A lysine on a helix of the putative monooxygenase YcnE stood out in the modelled binding site, its charge met by aspartates from the starting nanobody.

Target sequence: MVTLIARLPIVEGRMDEALAAFKALMPEVAKEEGTVLYSLNVEKGNPNTLVVVEQYRDKESLKFHSSTPYLKEFFEKSASFTSGKTEIVIMEEISGV

Starting binder: QLQLQESGPGLVKPSETLSLTCTVSGGSITLQGFFWGWIRQPPGKGLEWIGDIFSTSLTDYNPSLENRVTISVDTSKNQFSLKLSSVTAADTAVYYCARIRLLRPGSLTADVRGQGTLVTVSS

The predicted pose of the binder on its target:
């Protein structure tokens, strides 16, 4: 199980554009057999930061997700609404329920 | 424009370590979650995936090579590297660095690849 958090800093005033891009992306991600969790969140206390909590069955499943044309399209669009680098933290699950 | 270039010795003695570096230009290896890796082509054979690295820390190695392979990143030089230990004549191949994609289960490809460098294992 590969777990990661992606933090996207959003340009002030462009949150609606970012959410529209995720609305197009998430139905495609939902079809991925190896994607266990893909949860879009707003960071409390930081309303211009979107956080995606992600889990994949294995490294191959993450590699598949990273290789899809709809994710490539999302990242191309994201240049217009992100204010900096997406921060990625990779984790190993110790325990879950 | 993203470009990848292999560098390292073209001749390695049996039992020693093959060491190659990939220099990435026209883009950052820390930008967005890409897999950066190595593939090789032995004479007269098809391409073989060696391994890759995601986000500077998550490595994935070909099970047939995993005990001999190390892939690492030097973010300050925008480079990633391959070390393959205990080489034999079977490791003679053209080595390519690449940005790795998975098109479908079991189907790896490179969307950007270097020119390749021949490494010969010989006394």
């Amino acid at each position: 199980m590969v777990t990661l958090i992606a933090r996207l800093p959003i340009v002030e005033g462009r949150m609606d554009e970012a959410l529209a891009a995720f609305k197009a992306l998430m139905p495609e991600v939902a079809k991925e057999e190896g994607t266990v969790l893909y949860s879009l969140n707003v960071e409390k206390g930081n309303p211009n930061t979107l956080v995606v909590v992600e889990q994949y069955r294995d490294k191959e499943s993450l590699k598949f997700h990273s290789s899809t044309p709809y994710l490539k399209e999302f990242f191309e669009k994201s240049a217009s609404f992100t204010s900096g680098k997406t921060e990625i933290v990779i984790m190993e699950e110790i325990s879950g329920v | 424009q993203l470009q990848l270039q292999e560098s390292g010795p073209g001749l390695v003695k049996p039992s020693e370590t093959l060491s190659l570096t990939c220099t990435v230009s026209g883009g950052s290896i820390t930008l967005q979650g890409f897999f950066w890796g190595w593939i090789r082509q032995p004479p007269g054979k098809g391409l073989e995936w060696i391994g890759d690295i995601f986000s500077t820390s998550l490595t994935d190695y070909n099970p047939s090579l995993e005990n001999r392979v190390t892939i690492s990143v030097d973010t300050s030089k925008n480079q990633f590297s391959l070390k393959l230990s205990s080489v034999t004549a079977a490791d003679t191949a053209v080595y390519y660095c690449a940005r790795i994609r998975l098109l479908r289960p079991g189907s790896l490809t490179a969307d950007v690849r270097g020119q390749g460098t021949l490494v010969t294992v010989s006394s």

That lysine was target Lys63, salt-bridged to binder Asp52 and Asp60 (numbering is sequential along each chain, not an antibody scheme). Every structure, and every gain, loss or tie in binding described here, was a computational estimate rather than a measurement.

## Round 1: Q32W and G106K

Introducing Q32W and G106K was predicted to weaken binding sharply. In CDR1, Gln32 had rested against target Phe75, while Gly106 in CDR3 grazed target Glu60. Both mutations added bulk, but the variant could not be placed reliably, so neither could be singled out. The starting design remained the incumbent.

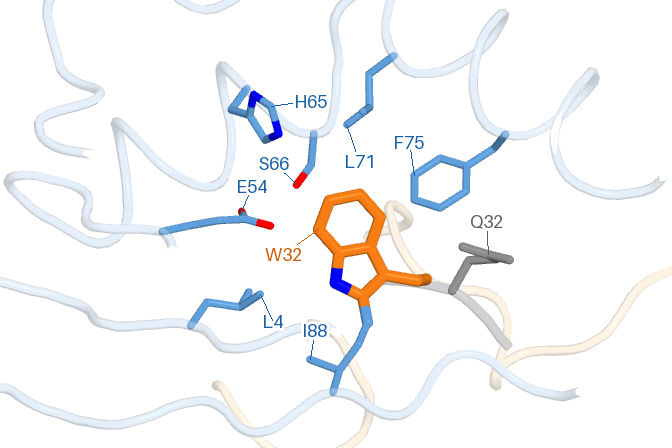
Q32W near target Leu4, Leu71, Phe75 and Ile88, with the old side chain gray, the new one orange and target residues blue. These views use one predicted model apiece and draw its polar contacts as dashes; the discussion ignores those that don't recur across predictions.

## Round 2: L58V and T59V

With L58V and T59V, the binder was expected to bind far less avidly. In CDR2, Leu58 had lain against target Lys59 and Ile90, and Thr59 had hydrogen-bonded through its backbone to that lysine. The shorter Val58 may have lacked the reach, though no dependable pose emerged to show it. Both were dropped.

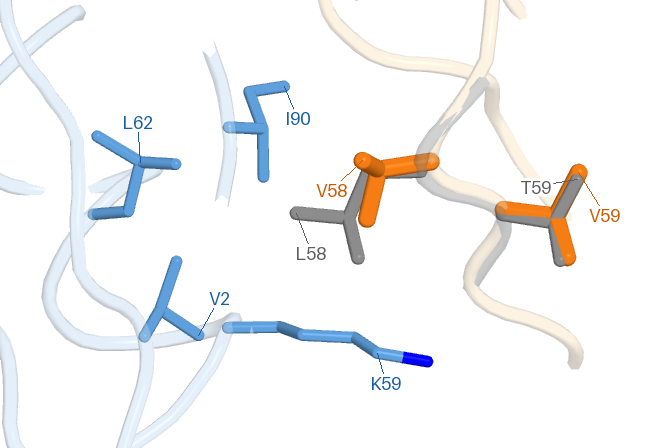
L58V and T59V laid onto the earlier pose, beside target Val2, Lys59, Leu62 and Ile90.

## Round 3: L103M and L108K

After L103M and L108K, the computed affinity was much lower. These CDR3 leucines had only brushed target Phe64 and Lys63, respectively. A new positive charge near Lys63 could have been repelled, but the binding geometry became uncertain and neither mutation was tried alone. The incumbent stood.

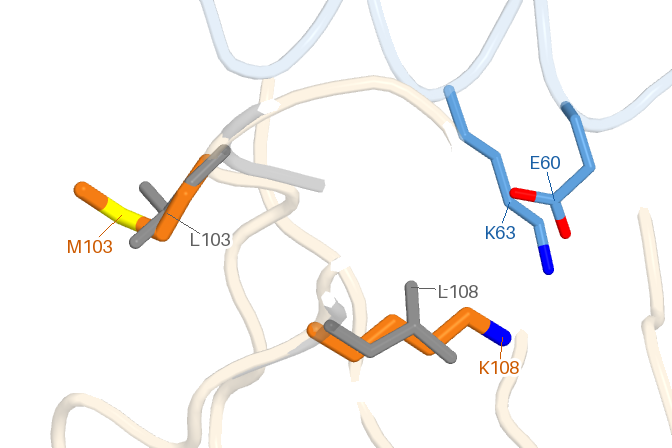
L103M and L108K with target Glu60 and Lys63.

## Round 4: G33F

For the G33F variant, the modelled interface bound better. Gly33 in CDR1 had scarcely reached target Ser66. The new ring met target His65, Leu71 and Phe75 on the helices and Leu4 and Ile88 on the strands, apparently filling a largely hydrophobic pocket that glycine had left empty. This variant became the incumbent.

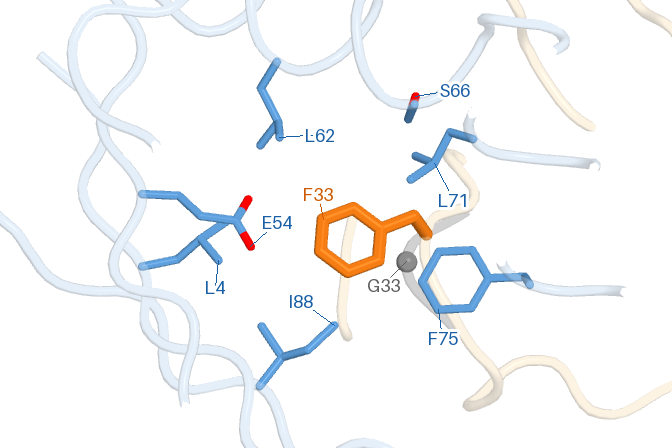
G33F among target Leu4, Leu62, Ser66, Leu71, Phe75 and Ile88.

## Round 5: D60W

Putting D60W into the incumbent was predicted to weaken binding greatly. Asp60 in CDR2 had leaned on target Lys59 and paired with target Lys63. Tryptophan gave no trustworthy pose, plausibly because a large neutral ring could not replace a small carboxylate beside these lysines. Asp60 stayed.

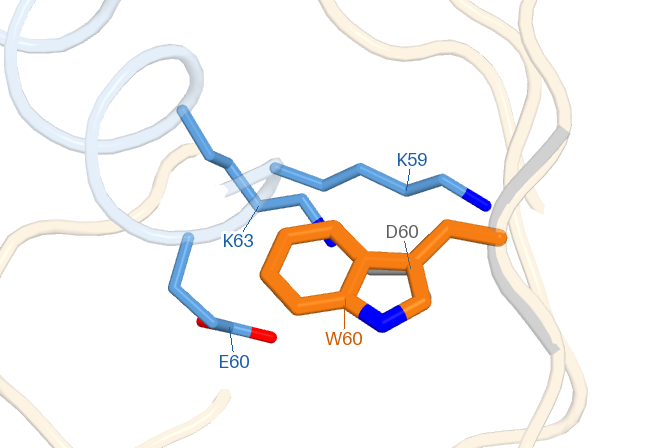
D60W laid onto the earlier pose, with target Lys59, Glu60 and Lys63.

## Round 6: F35Y and I100Y

With F35Y and I100Y, the binder was modelled as binding much less avidly. Phe35 in CDR1 had sat against target Leu62, Lys63 and Ser66, and Ile100 in CDR3 lay just within reach of Lys63. There may have been no room for the extra hydroxyl or the new ring, but no clear arrangement emerged. Neither was kept.

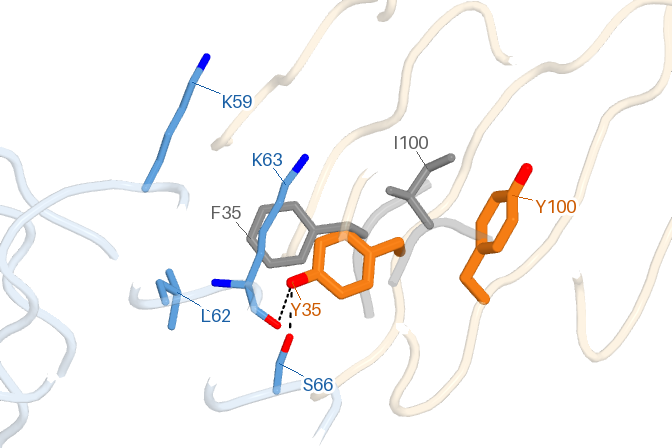
F35Y and I100Y beside target Lys59, Leu62, Lys63 and Ser66.

## Round 7: L58E

After L58E, the predicted affinity was far lower. The incumbent's Leu58 had contacted target Lys59. Glutamate formed no salt bridge with that lysine and lay against target Ile90 instead, while binder Ser55 lost its own contact with Ile90. Placing a charge against a hydrophobic side chain was probably costly, and leucine was retained.

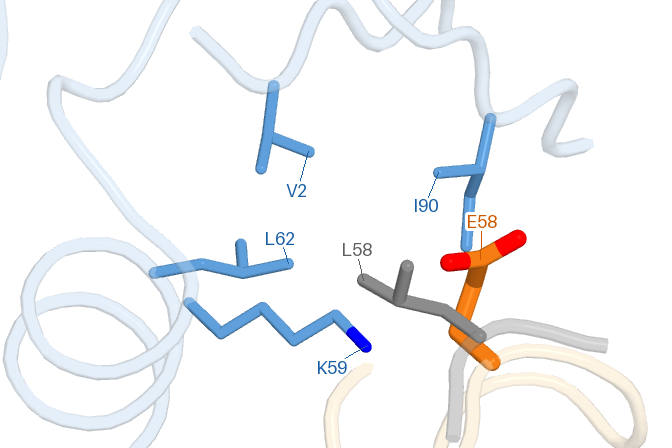
L58E with target Val2, Lys59, Leu62 and Ile90.

## Round 8: F34Y and S55R

For the variant carrying F34Y and S55R, the interface was computed to bind better. In CDR1, Phe34 had made no steady contact, whereas Tyr34 skimmed target Ser66 and Lys72. In CDR2, Arg55 kept serine's contact with target Ile90 and extended to Ile88, and binder Leu58 regained Ile90. Arginine's long aliphatic stem may have covered the strand better, though its share of the gain was not isolated. Both mutations were carried forward.

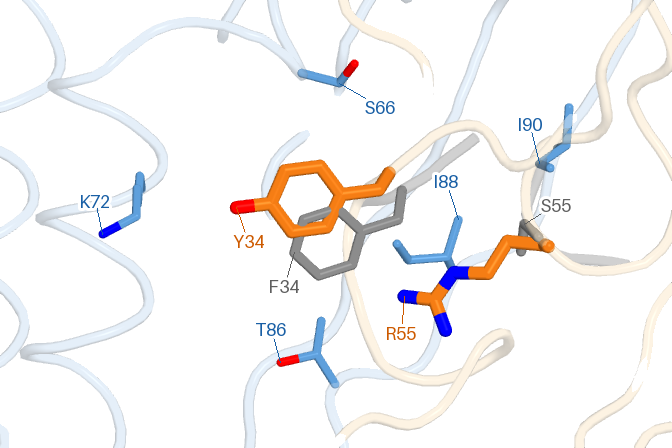
F34Y and S55R with target Ser66, Lys72, Thr86, Ile88 and Ile90.

## Round 9: L58F and L102H

Adding L58F and L102H was expected to weaken binding. Phe58 kept leucine's partners and added target Val2 and Leu62. In CDR3, His102 gained a hydrogen bond to target Glu60 but gave up leucine's contact with target Phe64, while binder Leu103 reached target Ser67 and Thr68.

Elsewhere, binder Phe54 parted from target Leu62, Arg55 from target Ile90, and Arg101 lost its hydrogen bond to the backbone of target Ser67. These losses may have outweighed the gains. The incumbent was unchanged.

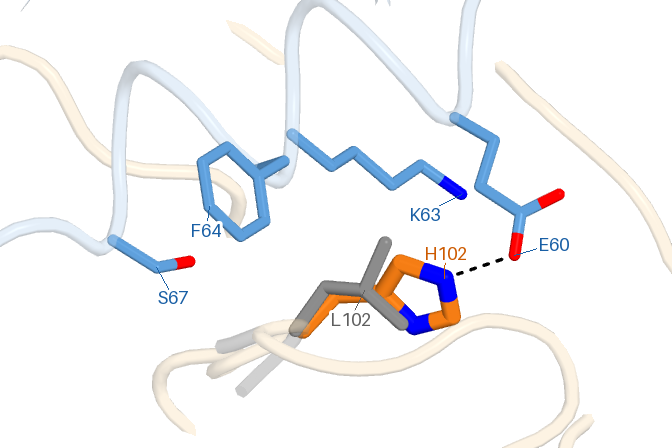
L102H beside target Glu60, Lys63, Phe64 and Ser67.

## Round 10: F33L and L103V

With F33L and L103V, the binder was predicted to bind far less avidly. Leu33 held target Leu71 and Phe75 but lost Leu4, Leu62, His65, Ser66 and Ile88, all touched by the incumbent's ring. Val103 grazed target Phe64 just as leucine had. An underfilled pocket thus seemed the likelier cause, although the pairing left this unproven. Both were discarded.

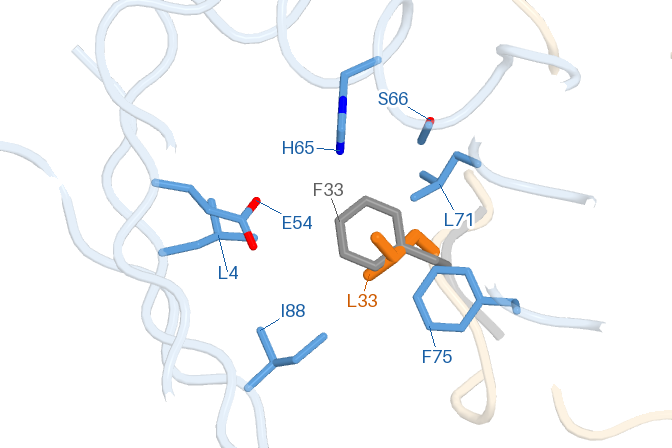
F33L among target Leu4, His65, Ser66, Leu71, Phe75 and Ile88.

## Round 11: S57T and R101L

After S57T and R101L, the computed affinity was higher. Thr57 in CDR2, like serine before it, only brushed target Ile90. Leu101 in CDR3 stayed against target Ser67 but lacked arginine's hydrogen bond to that residue's backbone. The contacts did not explain the gain, and neither mutation could be credited alone. Both entered the incumbent.

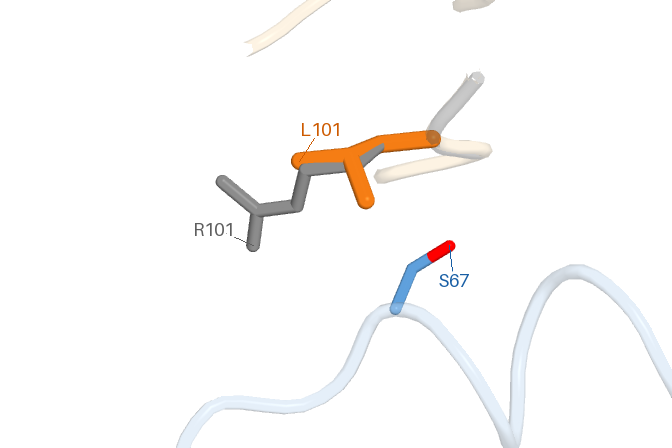
R101L next to target Ser67.

## Round 12: I100T

For the I100T variant, the modelled interface bound far worse. Ile100 had made only glancing contact with target Lys63 and Ser67, yet threonine left the binder without a well-defined position on the target. Such light contacts hardly accounted for the loss; isoleucine may instead have supported the shape of CDR3. It was kept.

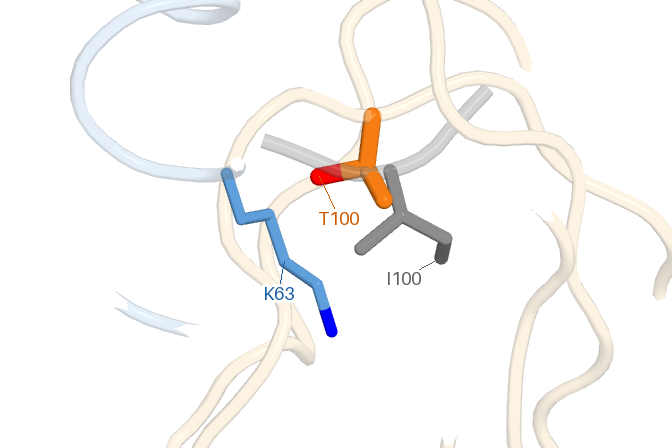
I100T laid onto the earlier pose, near target Lys63.

## Round 13: L31I

Introducing L31I was predicted to leave binding about the same. Both isomers at this CDR1 position rested on Lys85 in a target loop, suggesting that the contact was insensitive to where the side chain branched. The incumbent kept Leu31.

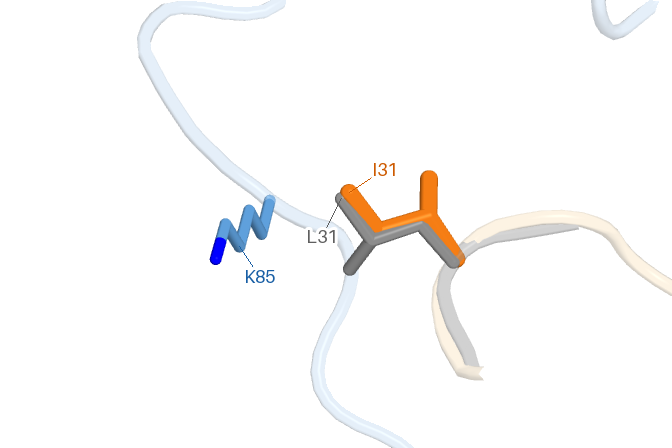
L31I next to target Lys85.

## Round 14: F54W

With F54W, the binder was expected to bind much less avidly. In CDR2, Trp54 kept phenylalanine's contacts with target Leu4, Leu62 and Ile90 and added Ile88. Binder Gln32 also reached target Phe75 and Ile88, and binder Gly106 made a backbone hydrogen bond to target Glu60.

However, binder Phe33 lost target Leu4 and Leu62, and Leu31 left target Lys85. The larger indole probably crowded Phe33 off the surface the rings had shared. Phe54 stayed.

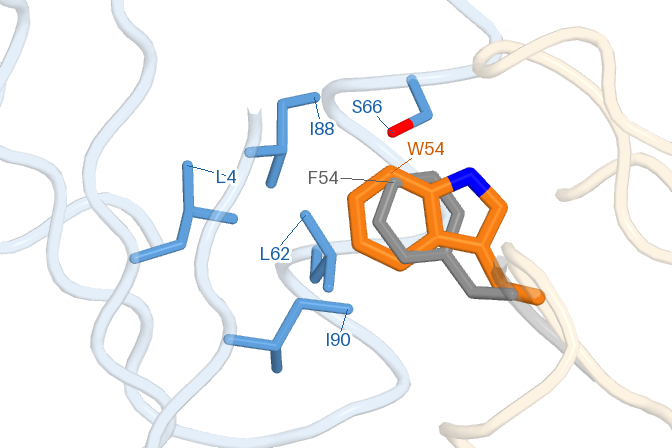
F54W among target Leu4, Leu62, Ser66, Ile88 and Ile90.

## Round 15: R55Y and T59V

After R55Y and T59V, the predicted affinity was lower. Tyr55 held target Ile88 but lost Ile90, and binder Phe54 lost target Leu4. Val59 preserved the backbone hydrogen bond to target Lys59. A rigid ring may have followed the strand less well than flexible arginine, though valine could also have contributed. Neither was adopted.

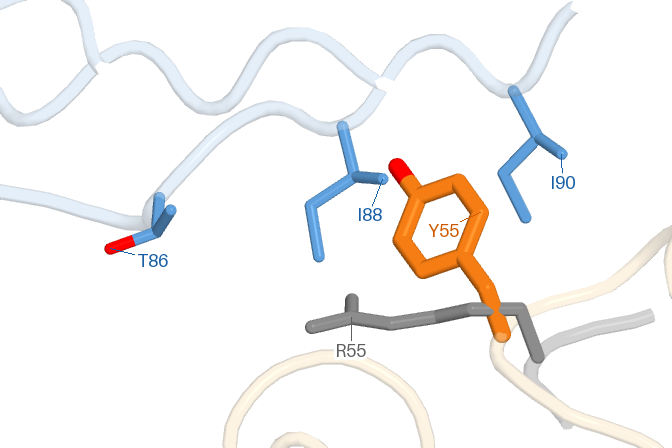
R55Y beside target Thr86, Ile88 and Ile90.

## Round 16: F33G and L102G

For the variant with F33G and L102G, the interface was computed to bind far worse. Phe33 had filled the pocket between the target's helices and strands, and Leu102 had covered target Glu60, Lys63 and Phe64. Glycines removed both side chains and may have loosened the loops as well. No reliable complex emerged, and the incumbent stood.

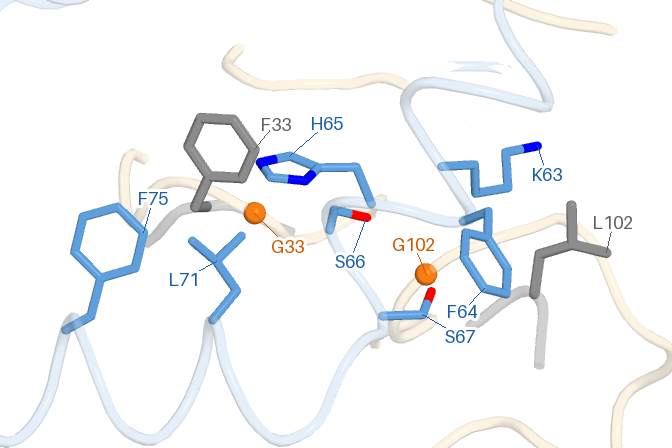
F33G and L102G laid onto the earlier pose, with target Lys63, Phe64, His65, Leu71 and Phe75.

## Round 17: L58D and I100S

Bringing in L58D and I100S was predicted to weaken binding severely. Leu58 had spanned target Lys59 and Ile90, while Ile100 skimmed target Lys63 and Ser67. The variant's placement was uncertain, but the result echoed L58E and I100T, suggesting that both positions preferred their hydrophobic residues. Both mutations were dropped.

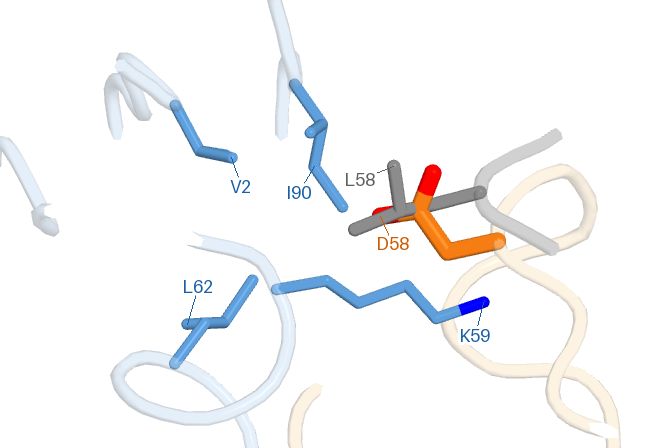
L58D with target Val2, Lys59, Leu62 and Ile90.

## Round 18: T59E and L101S

With T59E and L101S, the binder was modelled as binding less avidly. Glu59 kept the backbone hydrogen bond to target Lys59 without adding a salt bridge. Ser101 exchanged leucine's packing against target Ser67 for a hydrogen bond. Together with R101L, this hinted that nonpolar contact suited position 101, although neither substitution was tried alone. The incumbent was retained.

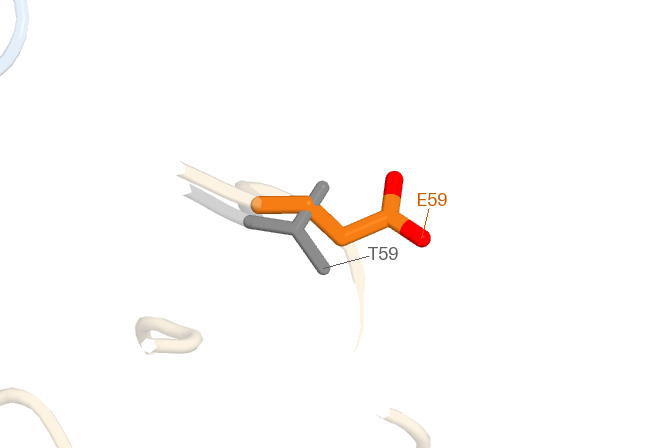
T59E, with no target residue close enough to be drawn.

## What the predictions favored

The best design was the incumbent from round 11, carrying G33F, F34Y, S55R, S57T and R101L. It had a confidently modelled interface and was predicted to bind far better than the start.

Final binder: QLQLQESGPGLVKPSETLSLTCTVSGGSITLQFYFWGWIRQPPGKGLEWIGDIFRTTLTDYNPSLENRVTISVDTSKNQFSLKLSSVTAADTAVYYCARILLLRPGSLTADVRGQGTLVTVSS

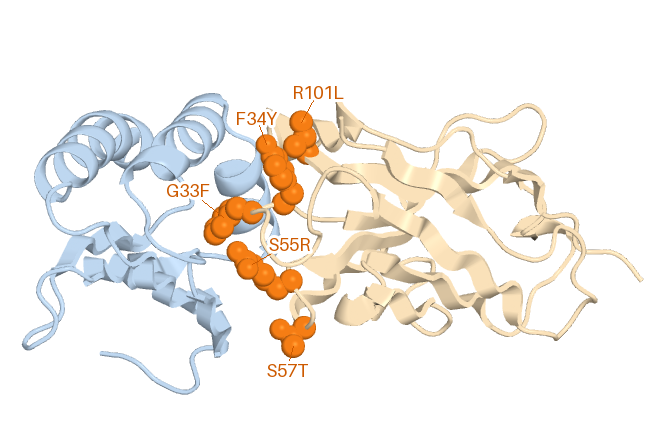
The whole final complex, with the target pale blue, the binder pale orange and side chains that differ from the start as orange spheres.

The predictions most clearly favored phenylalanine at binder position 33, in the pocket lined by target Leu4, Leu62, His65, Ser66, Leu71, Phe75 and Ile88. Beside it, binder Phe54, Arg55 and Leu58 covered the hydrophobic surface around target Ile90 with a modest ring, a long flexible chain and an aliphatic group. Around target Lys63, the favored binder kept the carboxylates of Asp52 and Asp60 and the nonpolar packing of Phe35 and Leu102, with Leu101 against target Ser67. Binder Ile100 mattered despite its slight contact, while position 31 accepted leucine or isoleucine.

Single mutations argued against tryptophan at binder positions 54 and 60, a negative charge at 58 and a small polar residue at 100. Paired mutations argued, less directly, against shrinking residues 33 or 102. Extra contacts and hydrogen bonds did not by themselves improve predicted binding: the models favored filling empty hydrophobic space while leaving neighboring packing and the salt bridges intact.